A minibinder series against a GIY-YIG domain-containing protein

The target, a GIY-YIG domain-containing protein from Bacillota, posed a problem of mixed chemistry. Its site combined the broad, largely nonpolar side chains of tryptophan and methionine with hydroxyl groups and with flexible, charged lysines and arginines. A binder had to cover the nonpolar surface while leaving each polar group either a partner or access to water.

Target sequence, possibly a single domain of the protein: MINNYKSSHVEKFKKLKAPEKDGFYTYILLCDDGSLYTGWTVNLAKRIDTHNSGSGAKYTSTRVPVDLVYYEEFDNRSEAMSREWHIKKMTREAKEQLITKL

Starting binder, 92 residues: MSEETREEYRQLLRDAIDSAIDSLGSAGDEAEAAFFIQQYLAFAARHVGGAEALKPLLSDEALSLLEKLYNGKPGVLDAEETQALFDELSNQ

Folding the sequences together gives this model.
């Protein structure tokens, strides 16, 4: 019975509510197949709706529904894009650590 | 360059192209779309320390354009230059 109470309740990711205001955001989505998608946008709530309509990106169009699990806001487009590039190249484990920080 | 490094660099270029394509949905016009493409290609060149590192993978024209991005600011390429670089990298 050791496995029953040792690791059975490791939390997945919390679903976040997206800001509806314009800004410059880097974000991570949890896709339906369990994969993580990293992107950037100027309006995060609208972008997530577009992903969930199947028109967001080629990667996510076959993996809906998607849930927002992480975002950061920046003062300009270039910073959001630079951060998105950095996160995109992280390992799965590094992305999970980023998402689950308190 | 080892085969492992060559494949790593091919994947880096593919990732940059995929990111650029995904960003086009946020572009308000063609100039902004071209800027996003250039930004991601510049990120890739900077990741490897310069366009020269990609020489075995790219034509002389593509290397010249990528070096211009590496040394310049976002938006340094015109629309034709951006399209030419994008097309070559998309066909890798």
């Amino acid at each position: 019975m050791i496995n029953n109470y040792k690791s059975s309740h490791v939390e997945k990711f919390k679903k976040l509510k997206a800001p509806e205001k314009d800004g410059f955001y880097t974000y991570i989505l949890l896709c339906d197949d369990g994969s993580l998608y990293t992107g950037w946008t100027v309006n995060l709530a609208k972008r997530i709706d577009t992903h969930n309509s199947g028109s967001g990106a080629k990667y996510t169009s076959t993996r809906v529904p998607v849930d927002l699990v992480y975002y950061e806001e920046f003062d300009n487009r270039s910073e959001a894009m630079s951060r998105e590039w950095h996160i995109k190249k992280m390992t799965r484990e590094a992305k999970e650590q980023l998402i689950t920080k308190l | 360059m080892s085969e492992e490094t060559r494949e790593e660099y091919r994947q880096l270029l593919r990732d940059a192209i995929d990111s650029a394509i995904d960003s086009l949905g946020s572009a308000g016009d063609e100039a902004e779309a071209a800027f996003f493409i250039q930004q991601y290609l510049a990120f890739a060149a900077r990741h490897v320390g310069g366009a020269e590192a990609l020489k075995p993978l790219l034509s002389d024209e593509a290397l010249s354009l990528l070096e211009k991005l590496y040394n310049g600011k976002p938006g340094v390429l015109d629309a034709e230059e951006t399209q030419a670089l994008f097309d070559e990298l998309s066909n890798q």

The starting binder met the target with two helices. Helix 1 ran past target W85, K88 and K89 toward Y37, W40 and R47, while helix 2 lay against target W40 and the helical stretch from R77 to K89. All structures and effects on binding described here came from computation, and none was measured in an experiment.

Trial 1. The mutation F43H replaced a phenylalanine in binder helix 2 that rested against target M81, S82 and W85. Carrying it, the binder was predicted to bind far more poorly than the starting design, which was retained. The variant could not be placed reliably on the target, so its contacts were unknown. Histidine keeps a flat ring but is smaller and more polar, and it probably made a poor cover for the methionine and tryptophan.

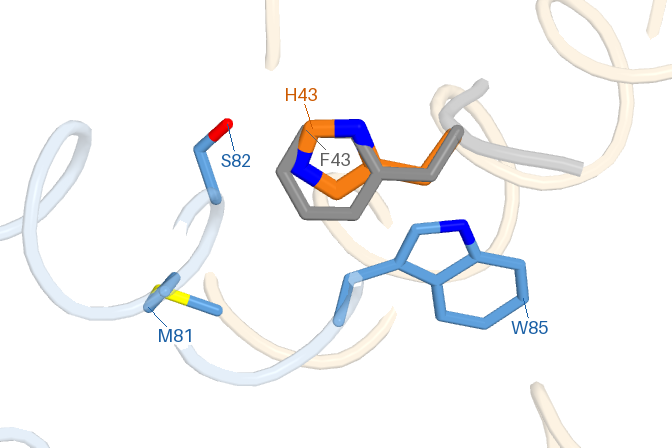
Binder mutation F43H, with the old side chain in gray, the new one in orange, and target M81, S82 and W85 in blue. In every panel, a dashed line is a polar contact in that particular model; only those that persist from model to model count as bonds in the text.

Trial 2. F43A cut the same binder side chain back to a methyl group, removing the ring that lay on target M81, S82 and W85. Scoring suggested much poorer binding than for the starting design. Again no dependable arrangement of the complex emerged. Alanine suits a helix well, so the likelier cause was the loss of nonpolar bulk at the interface.

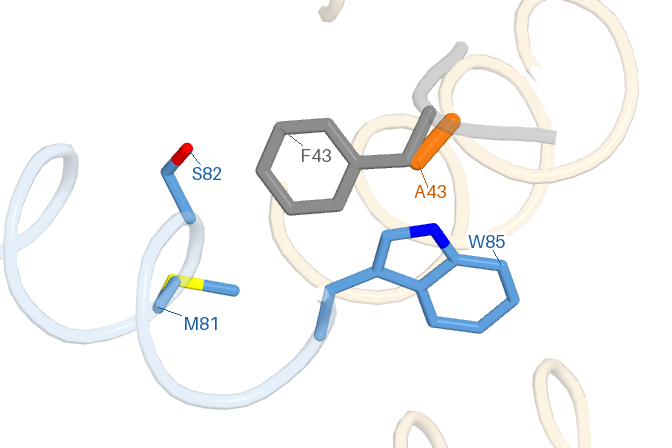
Binder mutation F43A beside target M81, S82 and W85.

Trial 3. F36I put a branched aliphatic residue in place of a helix 2 ring that touched target W40, R77 and M81. For binding, the mutation was predicted to be beneficial, and it was carried forward. I36 kept the contacts with target W40 and M81. Target R77 now packed against binder E32 and F35, and binder D22 gained contact with target A57. The smaller side chain may have preserved the useful nonpolar cover while letting its neighbours settle around the arginine.

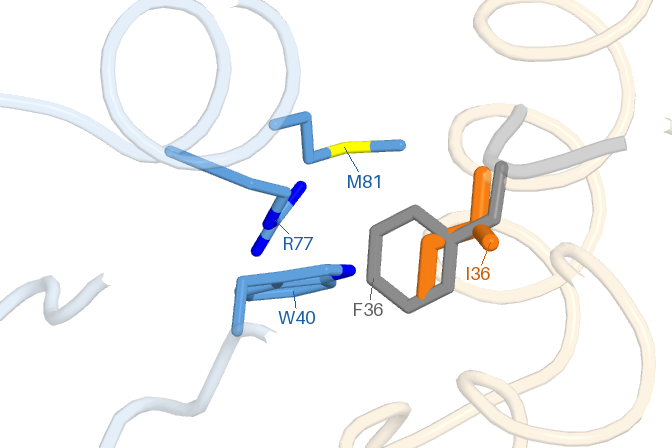
Binder mutation F36I with target W40, R77 and M81.

Trial 4. On the design carrying I36, F43I exchanged the binder ring lying on target M81, S82 and W85 for isoleucine. With this mutation, modelled binding was severely impaired relative to the best design so far. The binder's position became uncertain. Hydrophobic character alone seemed insufficient here, perhaps because isoleucine lacks the reach and flat face of phenylalanine.

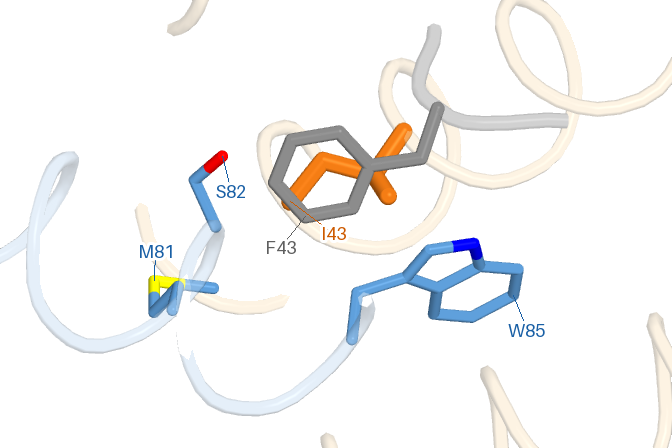
Binder mutation F43I beside target M81, S82 and W85.

Trial 5. H47E changed a helix 2 histidine that, in the best design so far, only grazed target W85. The calculation pointed to better binding, and E47 was kept alongside I36. The glutamate formed a hydrogen bond with target W85 and lay against K89. A carboxylate can accept a bond from the indole NH, and its negative charge probably also suited the neighbouring lysine.

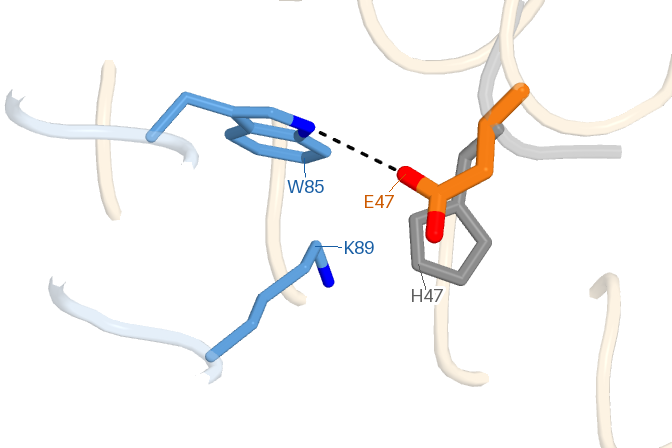
Binder mutation H47E with target W85 and K89.

Trial 6. S23E lengthened a helix 1 serine that both touched target W40 and hydrogen-bonded to it. The mutation was computed to be strongly detrimental to binding and was dropped. No trustworthy model of the bound variant resulted. The serine had apparently fitted a close approach to the tryptophan, where a longer, charged side chain could be crowded and cut off from water.

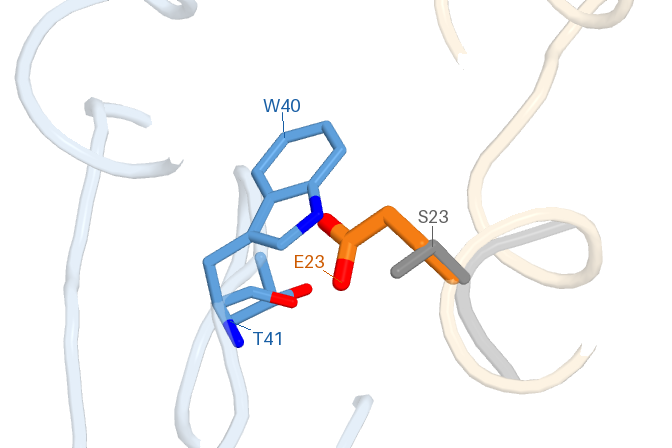
Binder mutation S23E, laid onto the earlier design's pose, with target W40 and T41.

Trial 7. E47L substituted leucine for the binder glutamate that hydrogen-bonded to target W85 and rested on K89. Carrying leucine, the binder was expected to bind far less well than the best design so far, so E47 stayed. L47 made only glancing contact with target K89. The likely cost was a combination of lost packing, lost hydrogen bonding and the removal of negative charge near the lysine.

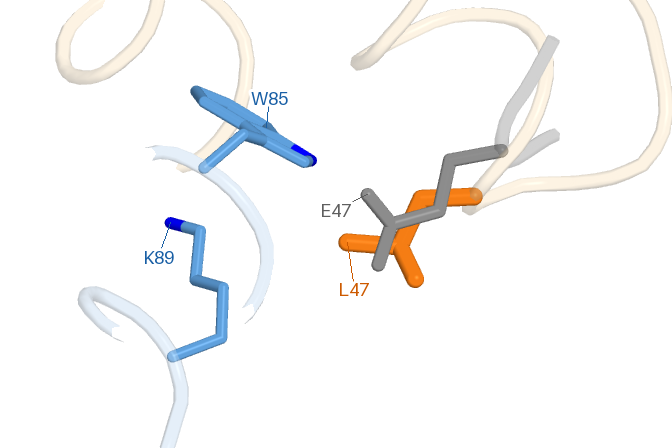
Binder mutation E47L with target W85 and K89.

Trial 8. E47I placed isoleucine at the same binder position, again replacing the glutamate that engaged target W85 and K89. Scoring suggested much weaker binding, and the mutation was not kept. I47 did pack against target W85, but no longer against K89. Together with the leucine result, this implied that nonpolar contact was no substitute for an acidic group at this end of helix 2.

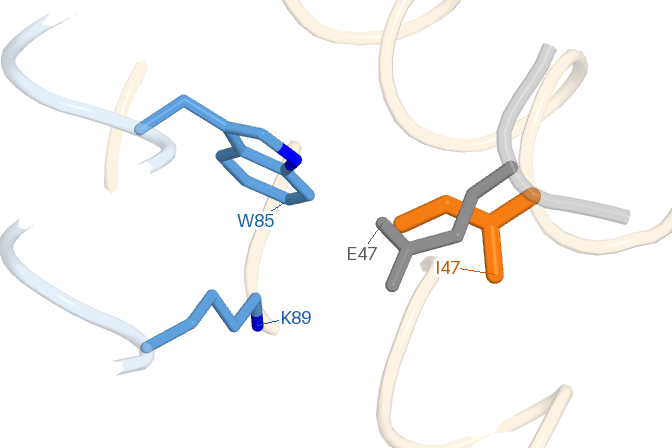
Binder mutation E47I beside target W85 and K89.

Trial 9. Y40M replaced the binder's helix 2 tyrosine, which hydrogen-bonded to target W40 and E84 and lay against M81, E84 and W85. For predicted binding, the change was highly detrimental, and tyrosine was retained. The complex was too uncertain for new contacts to be assigned. Methionine offers neither a rigid ring nor a hydroxyl, so packing and polar bonding probably suffered together, though this trial could not separate them.

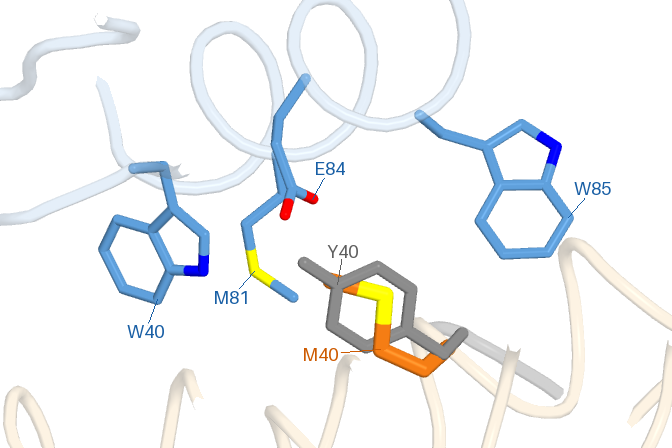
Binder mutation Y40M among target W40, M81, E84 and W85.

Trial 10. F35Y added a hydroxyl to a helix 2 ring that leaned on target R77. With tyrosine, the binder was essentially unchanged in computed binding, and the best design so far kept F35. Y35 held the contact with target R77 and added a hydrogen bond to S78, while the bond from binder E47 to target W85 disappeared. The gain and loss may have cancelled, or neither bond may have counted for much alone.

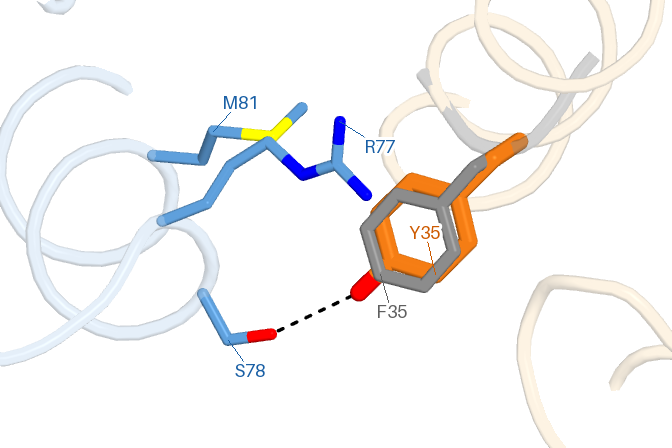
Binder mutation F35Y with target R77, S78 and M81.

Trial 11. Q39F introduced an aromatic ring where a helix 2 glutamine had hydrogen-bonded to target S78 and touched M81. The model indicated poorer binding, and Q39 remained. F39 lay against target S78, M81 and S82 but could not form the hydrogen bond. Covering serine hydroxyls without offering a polar partner may have cost more than the added packing returned.

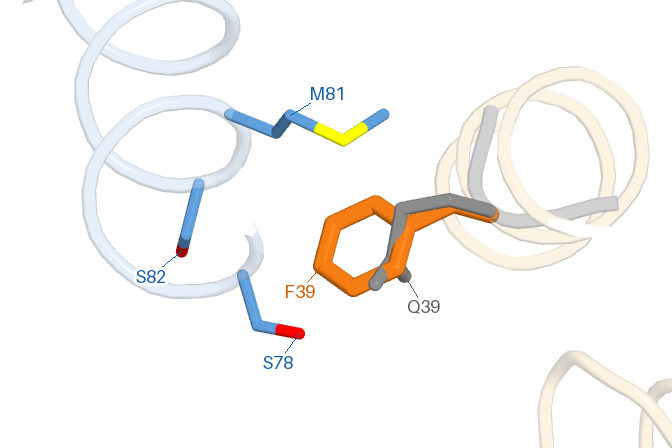
Binder mutation Q39F beside target S78, M81 and S82.

Trial 12. F43I was tried in the design that now held both I36 and E47, where the binder phenylalanine still covered target M81, S82 and W85. The mutation was predicted to be very harmful to binding and was discarded. This time the contacts could be read, and I43 reached only target W85. Binder D15 gained contact with that tryptophan, while binder D22 lost target A57. The missing contacts with target M81 and S82 supported the idea that isoleucine could not span the patch.

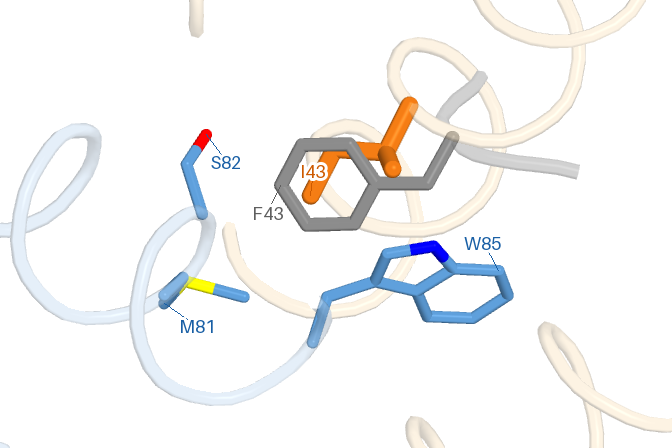
Binder mutation F43I with target M81, S82 and W85.

Trial 13. A16K put a long, positively charged side chain in place of a helix 1 alanine that sat against target W85. Carrying lysine, the binder fell far below the best design so far in predicted binding. It had no well-defined placement on the target. Crowding against the tryptophan was a plausible cause, possibly compounded by repulsion from the lysines on that target helix.

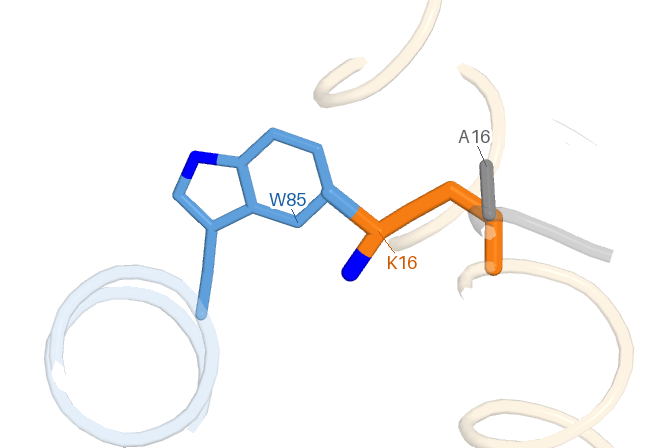
Binder mutation A16K beside target W85.

Trial 14. D22E extended by one methylene a helix 1 aspartate that had a backbone hydrogen bond with target R47 and touched A57. Scoring suggested about the same binding, so D22 was retained. E22 exchanged those contacts for a hydrogen bond to target Y37 and a salt bridge with K88. This polar region appeared to offer alternative partners of similar worth to either acid.

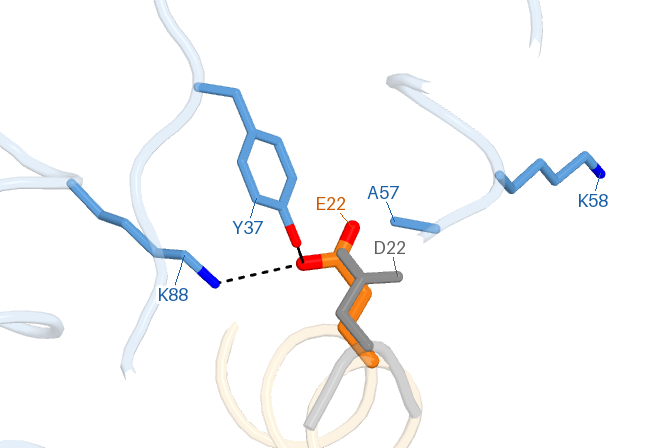
Binder mutation D22E with target Y37, A57, K58 and K88.

Trial 15. A16M replaced the binder alanine on target W85 with a long but uncharged side chain. For modelled binding, it was strongly detrimental, and alanine stayed. M16 still touched target W85, but that residue's hydrogen bond with binder E47 was lost. The same bond had vanished without penalty in trial 10, so its loss was unlikely to be the whole explanation. Since both lysine and methionine fared badly, excess size was the simplest inference.

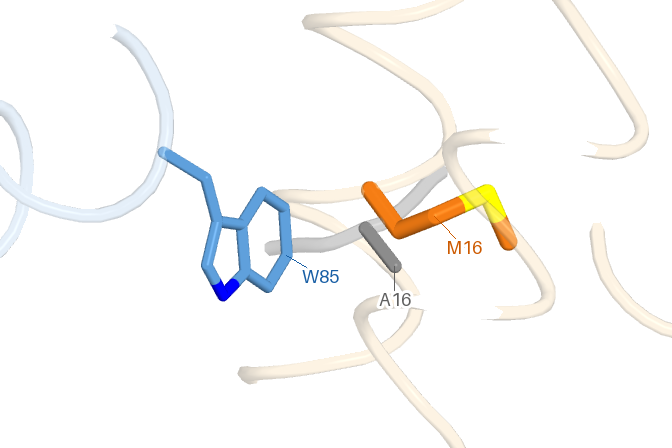
Binder mutation A16M beside target W85.

Trial 16. E32D shortened a helix 2 glutamate that lay along target R77 and formed a salt bridge with it. With aspartate, the binder was predicted to bind about as well as the best design so far, which kept E32. D32 preserved the salt bridge without the packing, and binder D22 gained a hydrogen bond to target Y37. Charge seemed to matter more than length at this position.

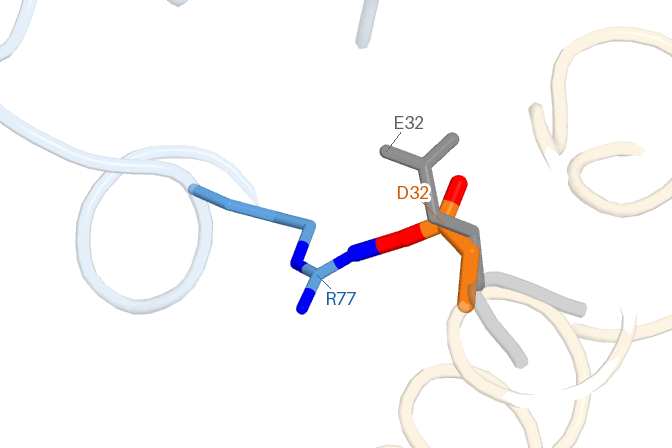
Binder mutation E32D with target R77.

Trial 17. S26Q gave a longer polar side chain to a helix 1 position where serine had touched target W40. The calculation suggested better binding, and Q26 joined I36 and E47. The glutamine hydrogen-bonded to the backbone of target W40 and to T41, and it packed against T41 and R47. Its amide can both donate and accept hydrogen bonds, and the added reach probably brought it to polar groups along the target strand.

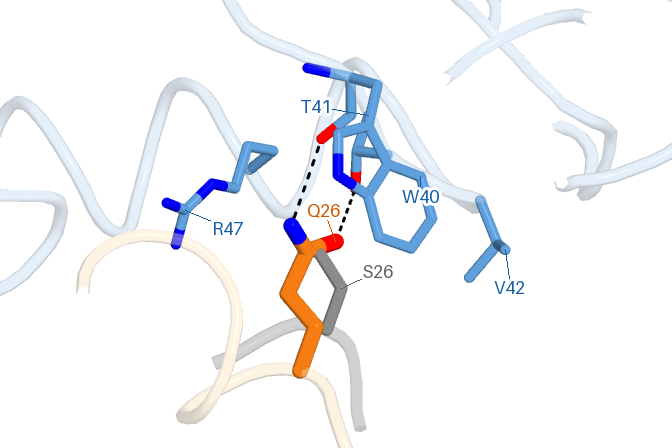
Binder mutation S26Q with target W40, T41, V42 and R47.

Trial 18. Q26Y substituted tyrosine for the binder glutamine that bonded to the target's W40 backbone and T41 and rested on T41 and R47. The computed effect on binding was highly detrimental, so Q26 stayed. Y26 kept the backbone bond, packed against target W40, T41 and R47, and hydrogen-bonded to R47 in place of T41. These contacts did not readily explain so large a drop, although the lost T41 bond or strain from the bulky ring may have contributed.

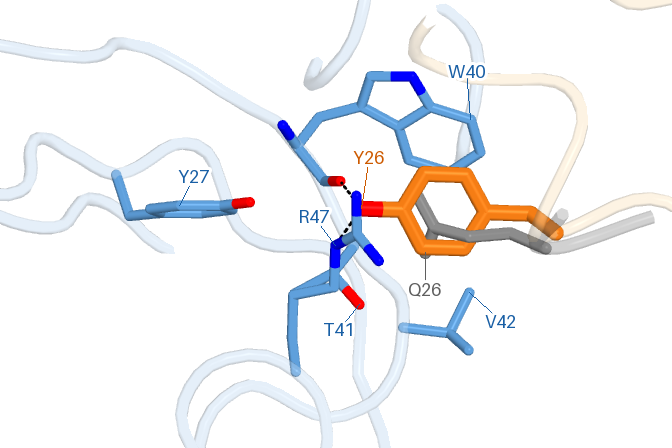
Binder mutation Q26Y among target Y27, W40, T41, V42 and R47.

The best design overall was that of trial 17, carrying S26Q, F36I and H47E. It was predicted to bind far better than the starting design, and its interface was modelled with confidence.

Final binder: MSEETREEYRQLLRDAIDSAIDSLGQAGDEAEAAFIIQQYLAFAAREVGGAEALKPLLSDEALSLLEKLYNGKPGVLDAEETQALFDELSNQ

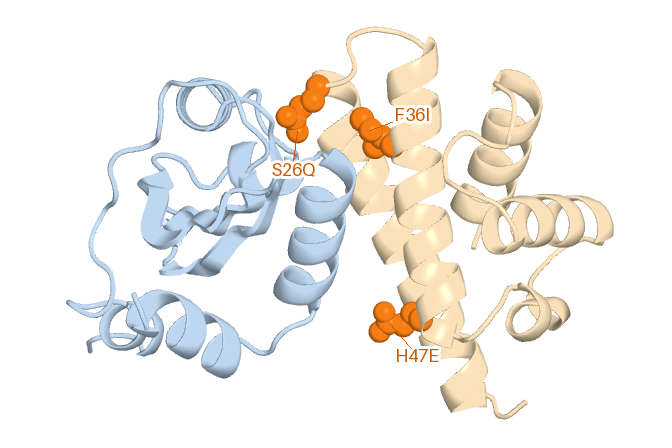
The whole final complex, with the target in pale blue, the binder in pale orange and the side chains changed by S26Q, F36I and H47E as orange spheres.

For this target, the predictions favored an aromatic core on binder helix 2, with F43 spanning target M81, S82 and W85, and binder Y40 adding both packing and hydrogen bonds to target W40 and E84. Beside that core, isoleucine was preferred to phenylalanine at binder position 36. On helix 1, they favored small residues facing the tryptophans, with binder A16 against target W85 and binder S23 against target W40.

Around the core, the predictions favored matched polar groups: binder Q26 at the target's W40 backbone and T41, binder Q39 at target S78, and binder E47 at target W85, near K89. Either acid served at binder positions 22 and 32, the latter pairing with target R77, and either phenylalanine or tyrosine served at position 35. The binder changes to avoid, by these predictions, were smaller residues at 43, methionine at 40, long side chains at 16 or 23, tyrosine at 26, and nonpolar replacements at 39 or 47.